The target is a MarR family DNA-binding transcriptional regulator from Actinomycetes.

Target sequence: MSNDAGRARMEADVLAAVVRMIAGAVLYSHEVAEKIGLGPSDTQFLTLLEVHGPLTPGRLADLSGLRTGTVTGVLDRLERAGYVRRERSAEDRRKVIVSRAEERIAADMGAFYGSKGAGLMELLGRYDDAELAIVADFATRLAQP

Starting minibinder sequence: MRKFSPEQKEIFREAYEVIDKSPSPELARLLRAIIKFAYENADDEDKKALAFELLQGYLYFFR

Predicted complex (target, then binder):
């Protein structure tokens, strides 16, 4: 196997596949959200809280670029649906902190990802132990910040 | 009227850094298209939300 041309082609294939995987995951998350009555801004807030941890409404406004009234509307919808909680900050009790209600999110959205997980498990079954160790190493390193 | 927050502008800066360093022309073209889409739809909160979620997804893996 040619080290130059063959390697470059394989690297390009892996990168293209990863690019497509990321797009698919994001688009599917919005499809799931739509099925349970959430819009893109609602979904964005859940993502921001996942990435940054608990945030104030002001930080959510800054990160999302949304106007104050819109932020309030998104938070009210998410809290009413049970997907976020508003609590006093441990560091400054004058501040309200918004966090994800992980149990409720998993309960309402988990089934949509269950069939994806089953398909993934079937795919993994096509690899022997040595091959799977390589896949696991790659996926683990890719998922690290 | 604010089109993009300082945090969103930082996401753009990081995306351009990935574009400049990317070995994948496909990734570079896609990131440029998402950024363009965000600018063209700066007044549409839902389209902006999607654009930034896509950018954040790519930055998570490629920054």
């Amino acid at each position: 196997m040619s080290n130059d041309a063959g390697r470059a082609r394989m690297e390009a294939d892996v990168l293209a596949a990863v690019v497509r995987m990321i797009a698919g995951a994001v688009l599917y998350s919005h499809e799931v959200a739509e099925k349970i009555g959430l819009g893109p801004s609602d979904t964005q807030f859940l993502t921001l809280l996942e990435v940054h941890g608990p945030l104030t409404p002001g930080r959510l406004a800054d990160l999302s670029g949304l106007r104050t009234g819109t932020v309030t509307g998104v938070l009210d919808r998410l809290e009413r649906a049970g997907y976020v909680r508003r609590e006093r900050s441990a560091e400054d009790r004058r501040k309200v902190i918004v966090s994800r209600a992980e149990e409720r999110i998993a309960a309402d959205m988990g089934a949509f990802y269950g069939s994806k997980g089953a398909g993934l498990m079937e795919l993994l079954g096509r690899y022997d132990d040595a091959e799977l160790a390589i896949v696991a190493d790659f996926a683990t390193r890719l998922a690290q910040p | 009227m604010r089109k993009f927050s300082p945090e969103q502008k930082e996401i753009f800066r990081e995306a351009y850094e990935v574009i400049d360093k990317s070995p994948s022309p496909e990734l570079a073209r896609l990131l440029r298209a998402i950024i363009k889409f965000a600018y063209e739809n700066a007044d549409d909160e839902d389209k902006k939300a999607l654009a930034f979620e896509l950018l954040q997804g790519y930055l998570y893996f490629f920054r």

Every structure and every change in binding described here is predicted, not measured.

## Variant 1: position 53

The mutation p.Glu53Asp shortens a glutamate in the binder's third helix that hydrogen-bonds to target His30 and Thr47 and lies against Gln44. When binding to the target is assessed, the variant is predicted to bind far more strongly than the starting design.

Asp53 keeps the bond to target His30 and the contact with Gln44, and now rests against Thr47 without a hydrogen bond. The charge is unchanged, so the shorter side chain probably fits this polar patch better. The variant becomes the reference, the best design so far, on which further mutations are made.

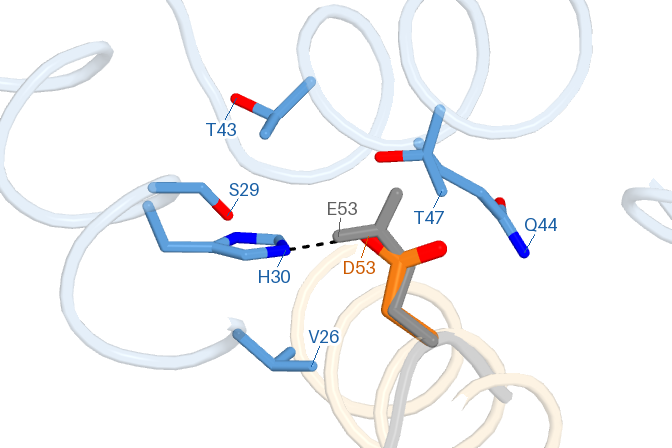
The p.Glu53Asp site near target His30, Gln44 and Thr47, with the old side chain gray, the new one orange and target residues blue. Throughout, dashed lines are the polar contacts of just the one model drawn; the text counts only contacts that most of the models share.

## Variant 2: positions 30 and 46

In p.Leu30Tyr + p.Asp46Lys, the binder gives up a helix 2 leucine that grazes target Val19 and a helix 3 aspartate that sits against target Pro40. The pair is thought to leave the binder less able to bind, so the reference stands.

Tyr30 meets target Val19 more fully, and Lys46 still reaches Pro40. These contacts do not explain the loss, which might come from the reversed charge or the bulky ring.

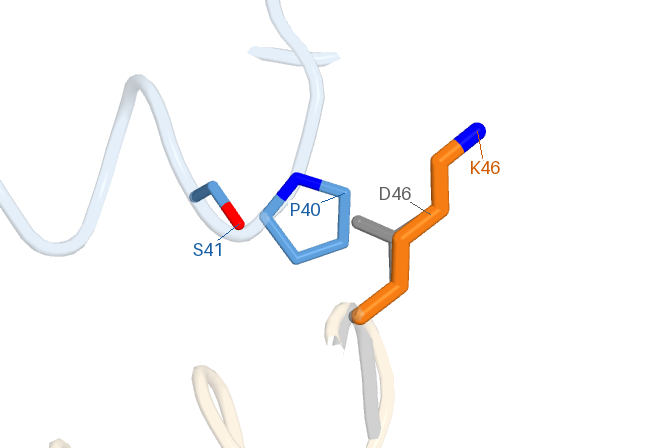
The p.Asp46Lys site beside target Pro40 and Ser41.

## Variant 3: position 60

The mutation p.Tyr60Phe removes the hydroxyl from a helix 3 residue that only skims target Ala143, Gln144 and Pro145. Its predicted effect is to leave binding about as it is.

Phe60 settles against target Pro145, and the hydroxyl appears to contribute little. The reference keeps its tyrosine.

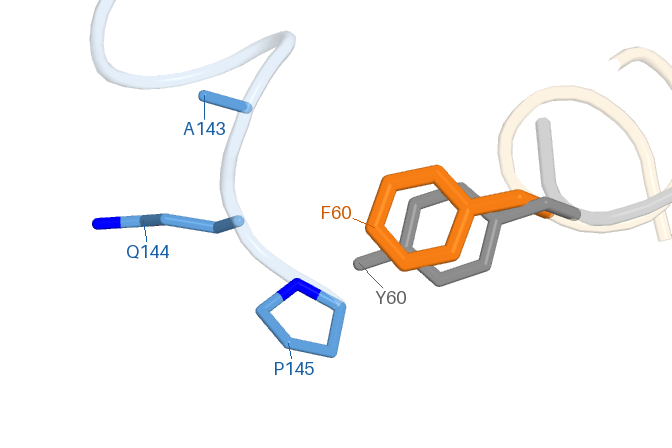
The p.Tyr60Phe site with target Ala143, Gln144 and Pro145.

## Variant 4: positions 27 and 52

The pair p.Leu27Met + p.Phe52Tyr alters a helix 2 leucine resting on target Val19 and a helix 3 phenylalanine in faint contact with target Gln44. The computed verdict on binding is that it is greatly worsened, and neither mutation is kept.

Both new residues make much the same contacts as the old. Elsewhere, binder Gln8 gains a contact with target Gly65, while binder Asp53 loses its packing against target Gln44 and Thr47. That disturbance may account for the loss, though it cannot be traced to either mutation alone.

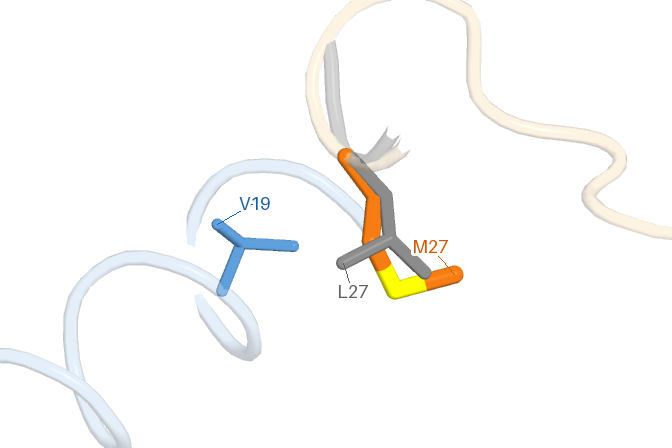
The p.Leu27Met site next to target Val19.

## Variant 5: positions 1 and 54

In p.Met1Ile + p.Leu54Ile, isoleucines replace the binder's first residue, which lies against target Arg67, and a helix 3 leucine that covers target Ala23 and Val26. The variant's predicted affinity sinks far below that of the reference, which is retained.

Ile1 has no lasting contact with the target, and Ile54 keeps only Val26. Lost packing is a plausible cause, but this variant does not separate the two sites.

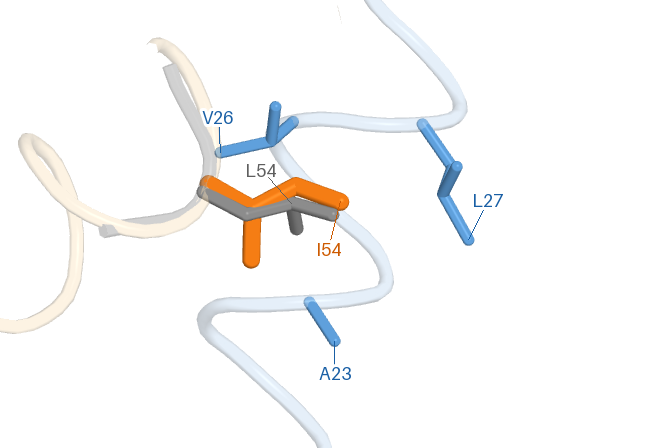
The p.Leu54Ile site facing target Ala23, Val26 and Leu27.

## Variant 6: positions 24 and 30

The pair p.Ser24Ile + p.Leu30Gln changes a loop serine that adjoins target Leu15 and the helix 2 leucine that grazes target Val19. Assessed against the target, the variant is expected to bind more strongly than the reference.

Ile24 offers target Leu15 a larger nonpolar surface. Gln30 lies against target Val19, which also gains contacts from binder Glu26 and Phe62. Better coverage of this hydrophobic stretch of helix is the likely benefit, although neither mutation can be credited separately. Both enter the reference.

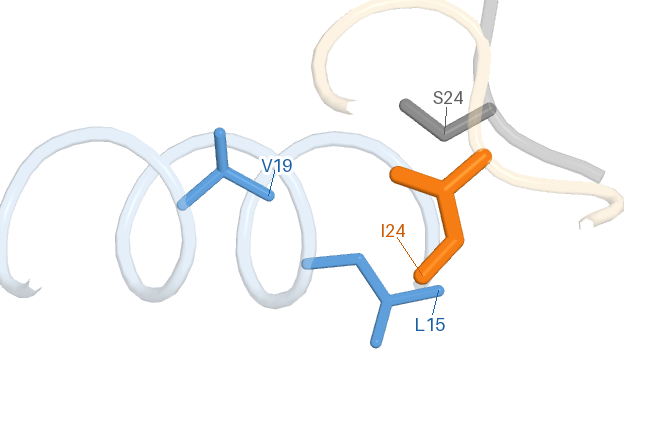
The p.Ser24Ile site near target Leu15 and Val19.

## Variant 7: positions 56 and 58

Both mutations in p.Gln56Met + p.Tyr58Phe fall in helix 3. Gln56 brushes target His52, while Tyr58 contacts target Val19 and Ile22 and hydrogen-bonds to the Val19 backbone. The variant is thought to leave the binder about as able to bind as before.

Met56 reaches target Leu48 and Val51. Phe58 cannot form the hydrogen bond but lies across target Val19, Ile22 and Ala23. Added nonpolar contact may offset the lost bond, or both changes may be unimportant. Neither is carried forward.

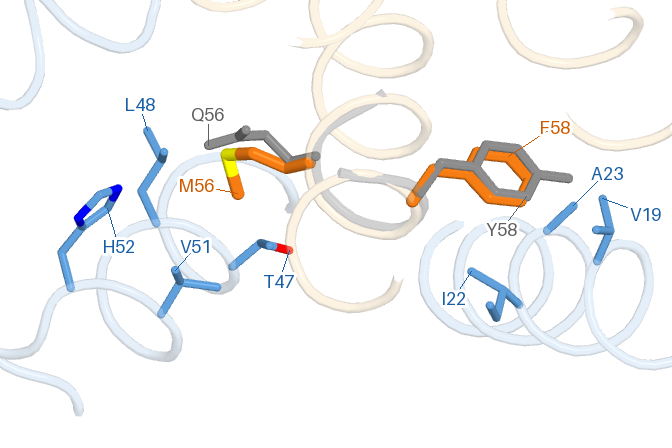
The p.Gln56Met + p.Tyr58Phe sites with target Val19, Ile22, Ala23, Leu48, Val51 and His52.

## Variant 8: position 25

The mutation p.Pro25Glu replaces a helix 2 proline that has no stable contact with the target. What it does to modelled binding is leave it essentially unchanged.

Glu25 finds no partner either, which probably explains the indifference. Binder Glu7 comes near the like charge of target Asp62, without evident cost. The reference keeps Pro25.

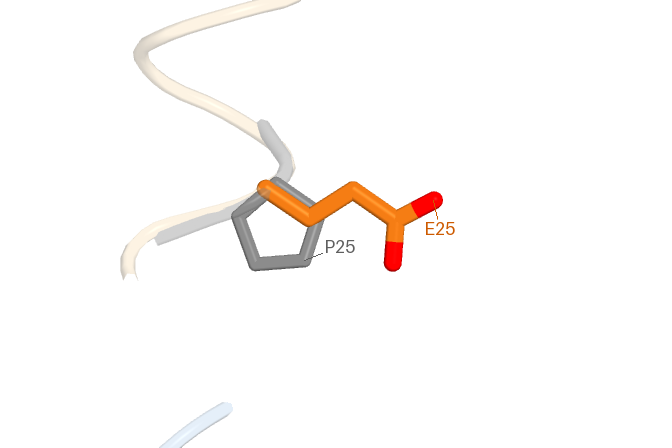
The p.Pro25Glu site, with no target residue near enough to be drawn.

## Variant 9: position 57

With p.Gly57Ala, a methyl group is added to a helix 3 position that scarcely reaches target Ile22. The predicted verdict on binding is that it holds steady.

Ala57 makes only glancing contact with target Ile22 and Val26. Alanine generally suits a helix better than glycine, but here it seems to bury too little surface to matter. The reference is unchanged.

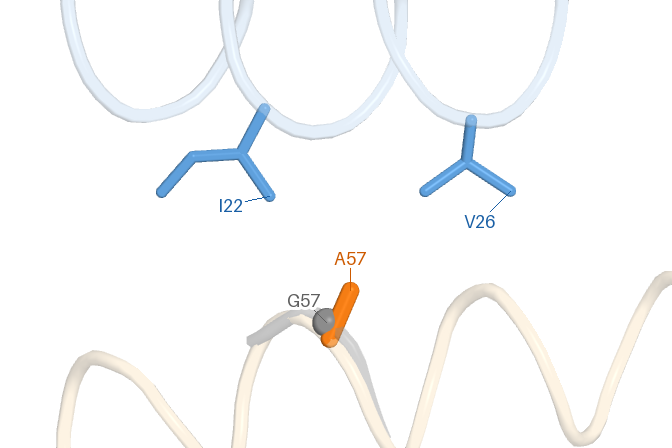
The p.Gly57Ala site opposite target Ile22 and Val26.

## Variant 10: positions 45, 57 and 60

The combination p.Glu45Asp + p.Gly57Ala + p.Tyr60Arg spans helix 3. In the reference, Glu45 rests on target Leu66, Gly57 grazes target Ile22, and Tyr60 has no persistent partner. The variant's predicted affinity rises above that of the reference.

Asp45 stays on target Leu66, Ala57 lightly touches Ile22 and Val26, and Arg60 gains a contact with Val51, plausibly through the hydrocarbon part of its side chain. Since p.Gly57Ala alone makes little difference, the gain probably involves one or both of the other mutations. All three pass into the reference.

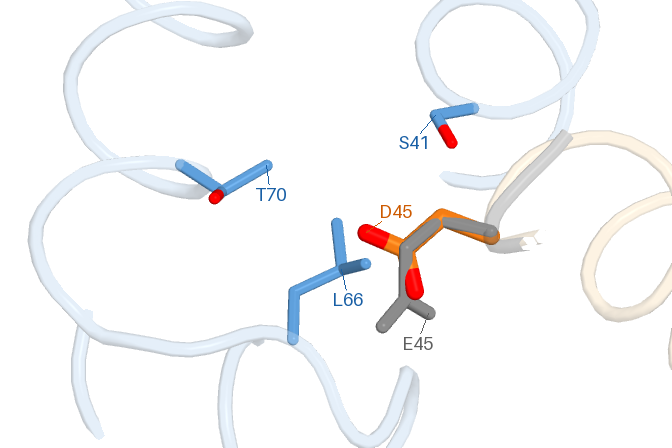
The p.Glu45Asp site among target Ser41, Leu66 and Thr70.

## Variant 11: position 26

The mutation p.Glu26Thr puts a short, neutral residue in place of a helix 2 glutamate that lies along target Ala16 and Val19. When binding is computed, the variant binds about as strongly as the reference.

Thr26 keeps only the contact with target Ala16, suggesting that neither the charge nor the reach to Val19 is essential. The mutation is not adopted.

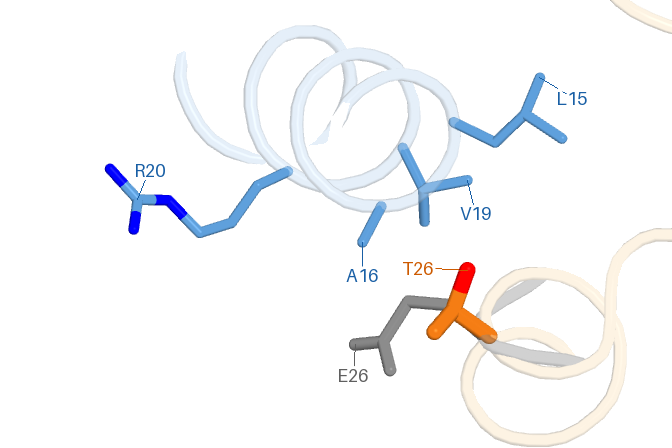
The p.Glu26Thr site near target Leu15, Ala16, Val19 and Arg20.

## Variant 12: positions 7, 26 and 49

The combination p.Glu7Tyr + p.Glu26Phe + p.Ala49Leu enlarges a residue in each binder helix. Glu7 forms a salt bridge with target Arg59 and contacts Asp62 and Leu63. Glu26 lies along target Ala16 and Val19, and Ala49 sits against target Pro40 and Gln44. The variant is predicted to leave the binder far less able to bind, and is set aside.

Tyr7 trades the salt bridge for a hydrogen bond to target His52, and Phe26 adds a contact with target Arg20. Leu49 leaves target Pro40 and touches Ser41, Gln44 and Leu66. Meanwhile, binder Asp53 loses its packing against target Gln44 and Thr47, and binder Arg60 loses target Val51. Crowding at position 49 or the missing salt bridge could be responsible, but neither is tested alone.

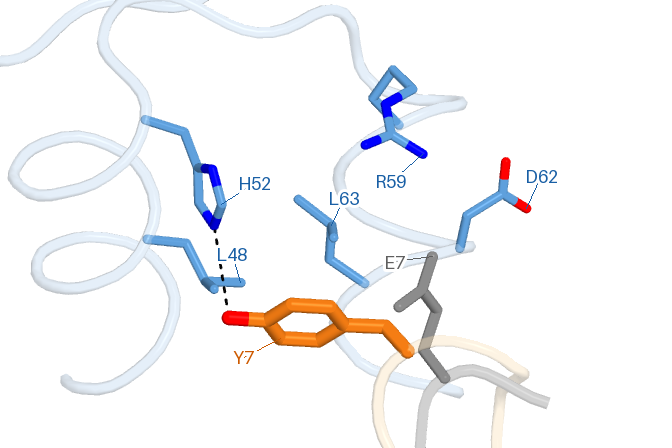
The p.Glu7Tyr site with target His52, Arg59, Asp62 and Leu63.

## Variant 13: position 54

Here p.Leu54Ile appears by itself, altering the branching of the residue that covers target Ala23 and Val26. Its expected effect is to leave binding much as it is, and the reference keeps leucine.

Ile54 maintains both contacts, so either isomer seems to fit. This points toward p.Met1Ile, or the pairing, as the trouble in variant 5, although the reference has changed since then.

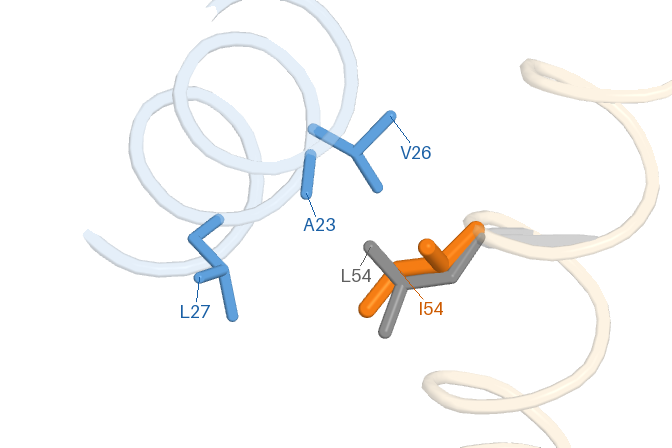
The p.Leu54Ile site alongside target Ala23, Val26 and Leu27.

## Variant 14: positions 7, 45 and 50

The combination p.Glu7Asp + p.Asp45Asn + p.Leu50Met alters the salt-bridge partner of target Arg59, the aspartate on target Leu66, and a helix 3 leucine against target Leu27 and His30. The computed verdict is that binding is steady.

All these contacts survive, although Asp7 sits near the like charge of target Asp62. The replacements probably preserve the chemistry that counts, and position 45 may not need a charge. The reference stands.

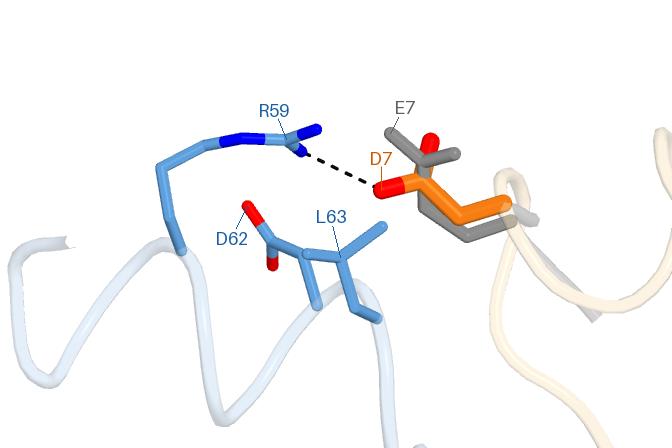
The p.Glu7Asp site beside target Arg59, Asp62 and Leu63.

## Variant 15: positions 27, 49 and 53

In p.Leu27Trp + p.Ala49Tyr + p.Asp53Thr, the outgoing leucine only brushes target Val19. Ala49 adjoins target Pro40 and Gln44, and Asp53 hydrogen-bonds to target His30 while touching Gln44 and Thr47. The variant's predicted affinity sinks far below that of the reference, and none of the mutations is kept.

The binder cannot be placed reliably on the target, so no new contacts can be described. The large rings may not fit, and threonine lacks the carboxylate that engages target His30, but the individual effects are unknown.

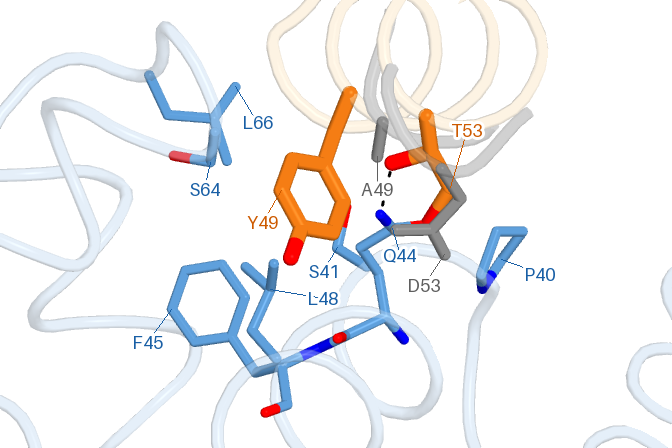
The p.Ala49Tyr + p.Asp53Thr sites with target residues including Pro40, Ser41, Gln44 and Leu66.

## Variant 16: position 26

The mutation p.Glu26Ala trims the glutamate on target Ala16 and Val19 to a methyl group. On assessment, the variant is predicted to bind about as strongly as the reference.

Like threonine, alanine retains only the contact with target Ala16, reinforcing the inference that a long acidic side chain is dispensable here. The reference keeps Glu26.

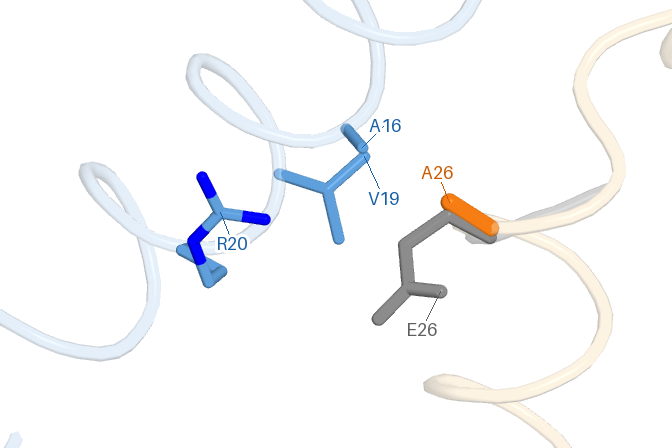
The p.Glu26Ala site near target Ala16, Val19 and Arg20.

## The resulting design

The best design overall is variant 10, which differs from the start by p.Ser24Ile + p.Leu30Gln + p.Glu45Asp + p.Glu53Asp + p.Gly57Ala + p.Tyr60Arg. It is predicted to bind far better than the starting design, and its interface is modelled with confidence.

Final sequence: MRKFSPEQKEIFREAYEVIDKSPIPELARQLRAIIKFAYENADDDDKKALAFDLLQAYLRFFR

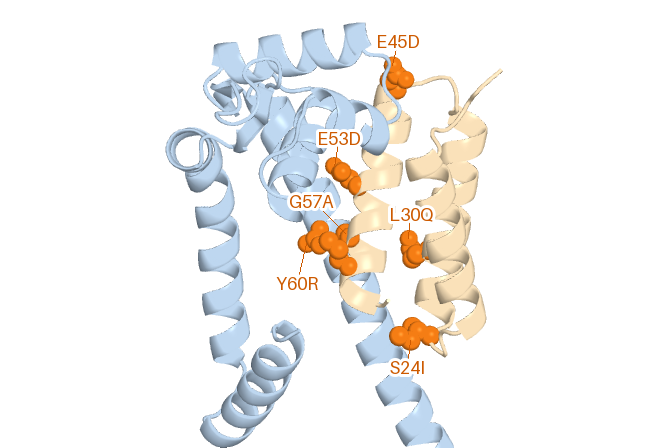
The final complex, with the target pale blue, the binder pale orange and side chains that differ from the start as orange spheres.

## What the target wants from a binder

The predictions favor an interface carried by binder helix 3. The clearest preference is for aspartate over glutamate at position 53, bonded to target His30 and fitted against Gln44 and Thr47. Nearby, binder Asp46 hydrogen-bonds to target Ser41, and a small residue at position 49 appears to suit target Pro40 and Gln44.

Binder Leu50, Leu54, Tyr58, Phe61 and Phe62 supply nonpolar surface for the target helix running from Val18 to His30, and similar side chains seem acceptable at 50, 54 and 58. Binder Ile24 and Gln30, favored as a pair, add cover over target Leu15 and Val19, while binder Asp45, Ala57 and Arg60 are favored as a group. Either acidic residue at binder position 7 pairs with target Arg59, and binder Ser5 and Gln8 bond to the backbone of target Asp62 and Ser64. Binder positions 25 and 26 tolerate the single changes tried.

The predictions disfavor combinations that enlarge binder position 49, replace Asp53 or loosen its packing. Changing binder Met1 or Leu27, removing the acid at 7 and reversing the charge at 46 also call for caution, although each accompanies weaker predicted binding only alongside other mutations.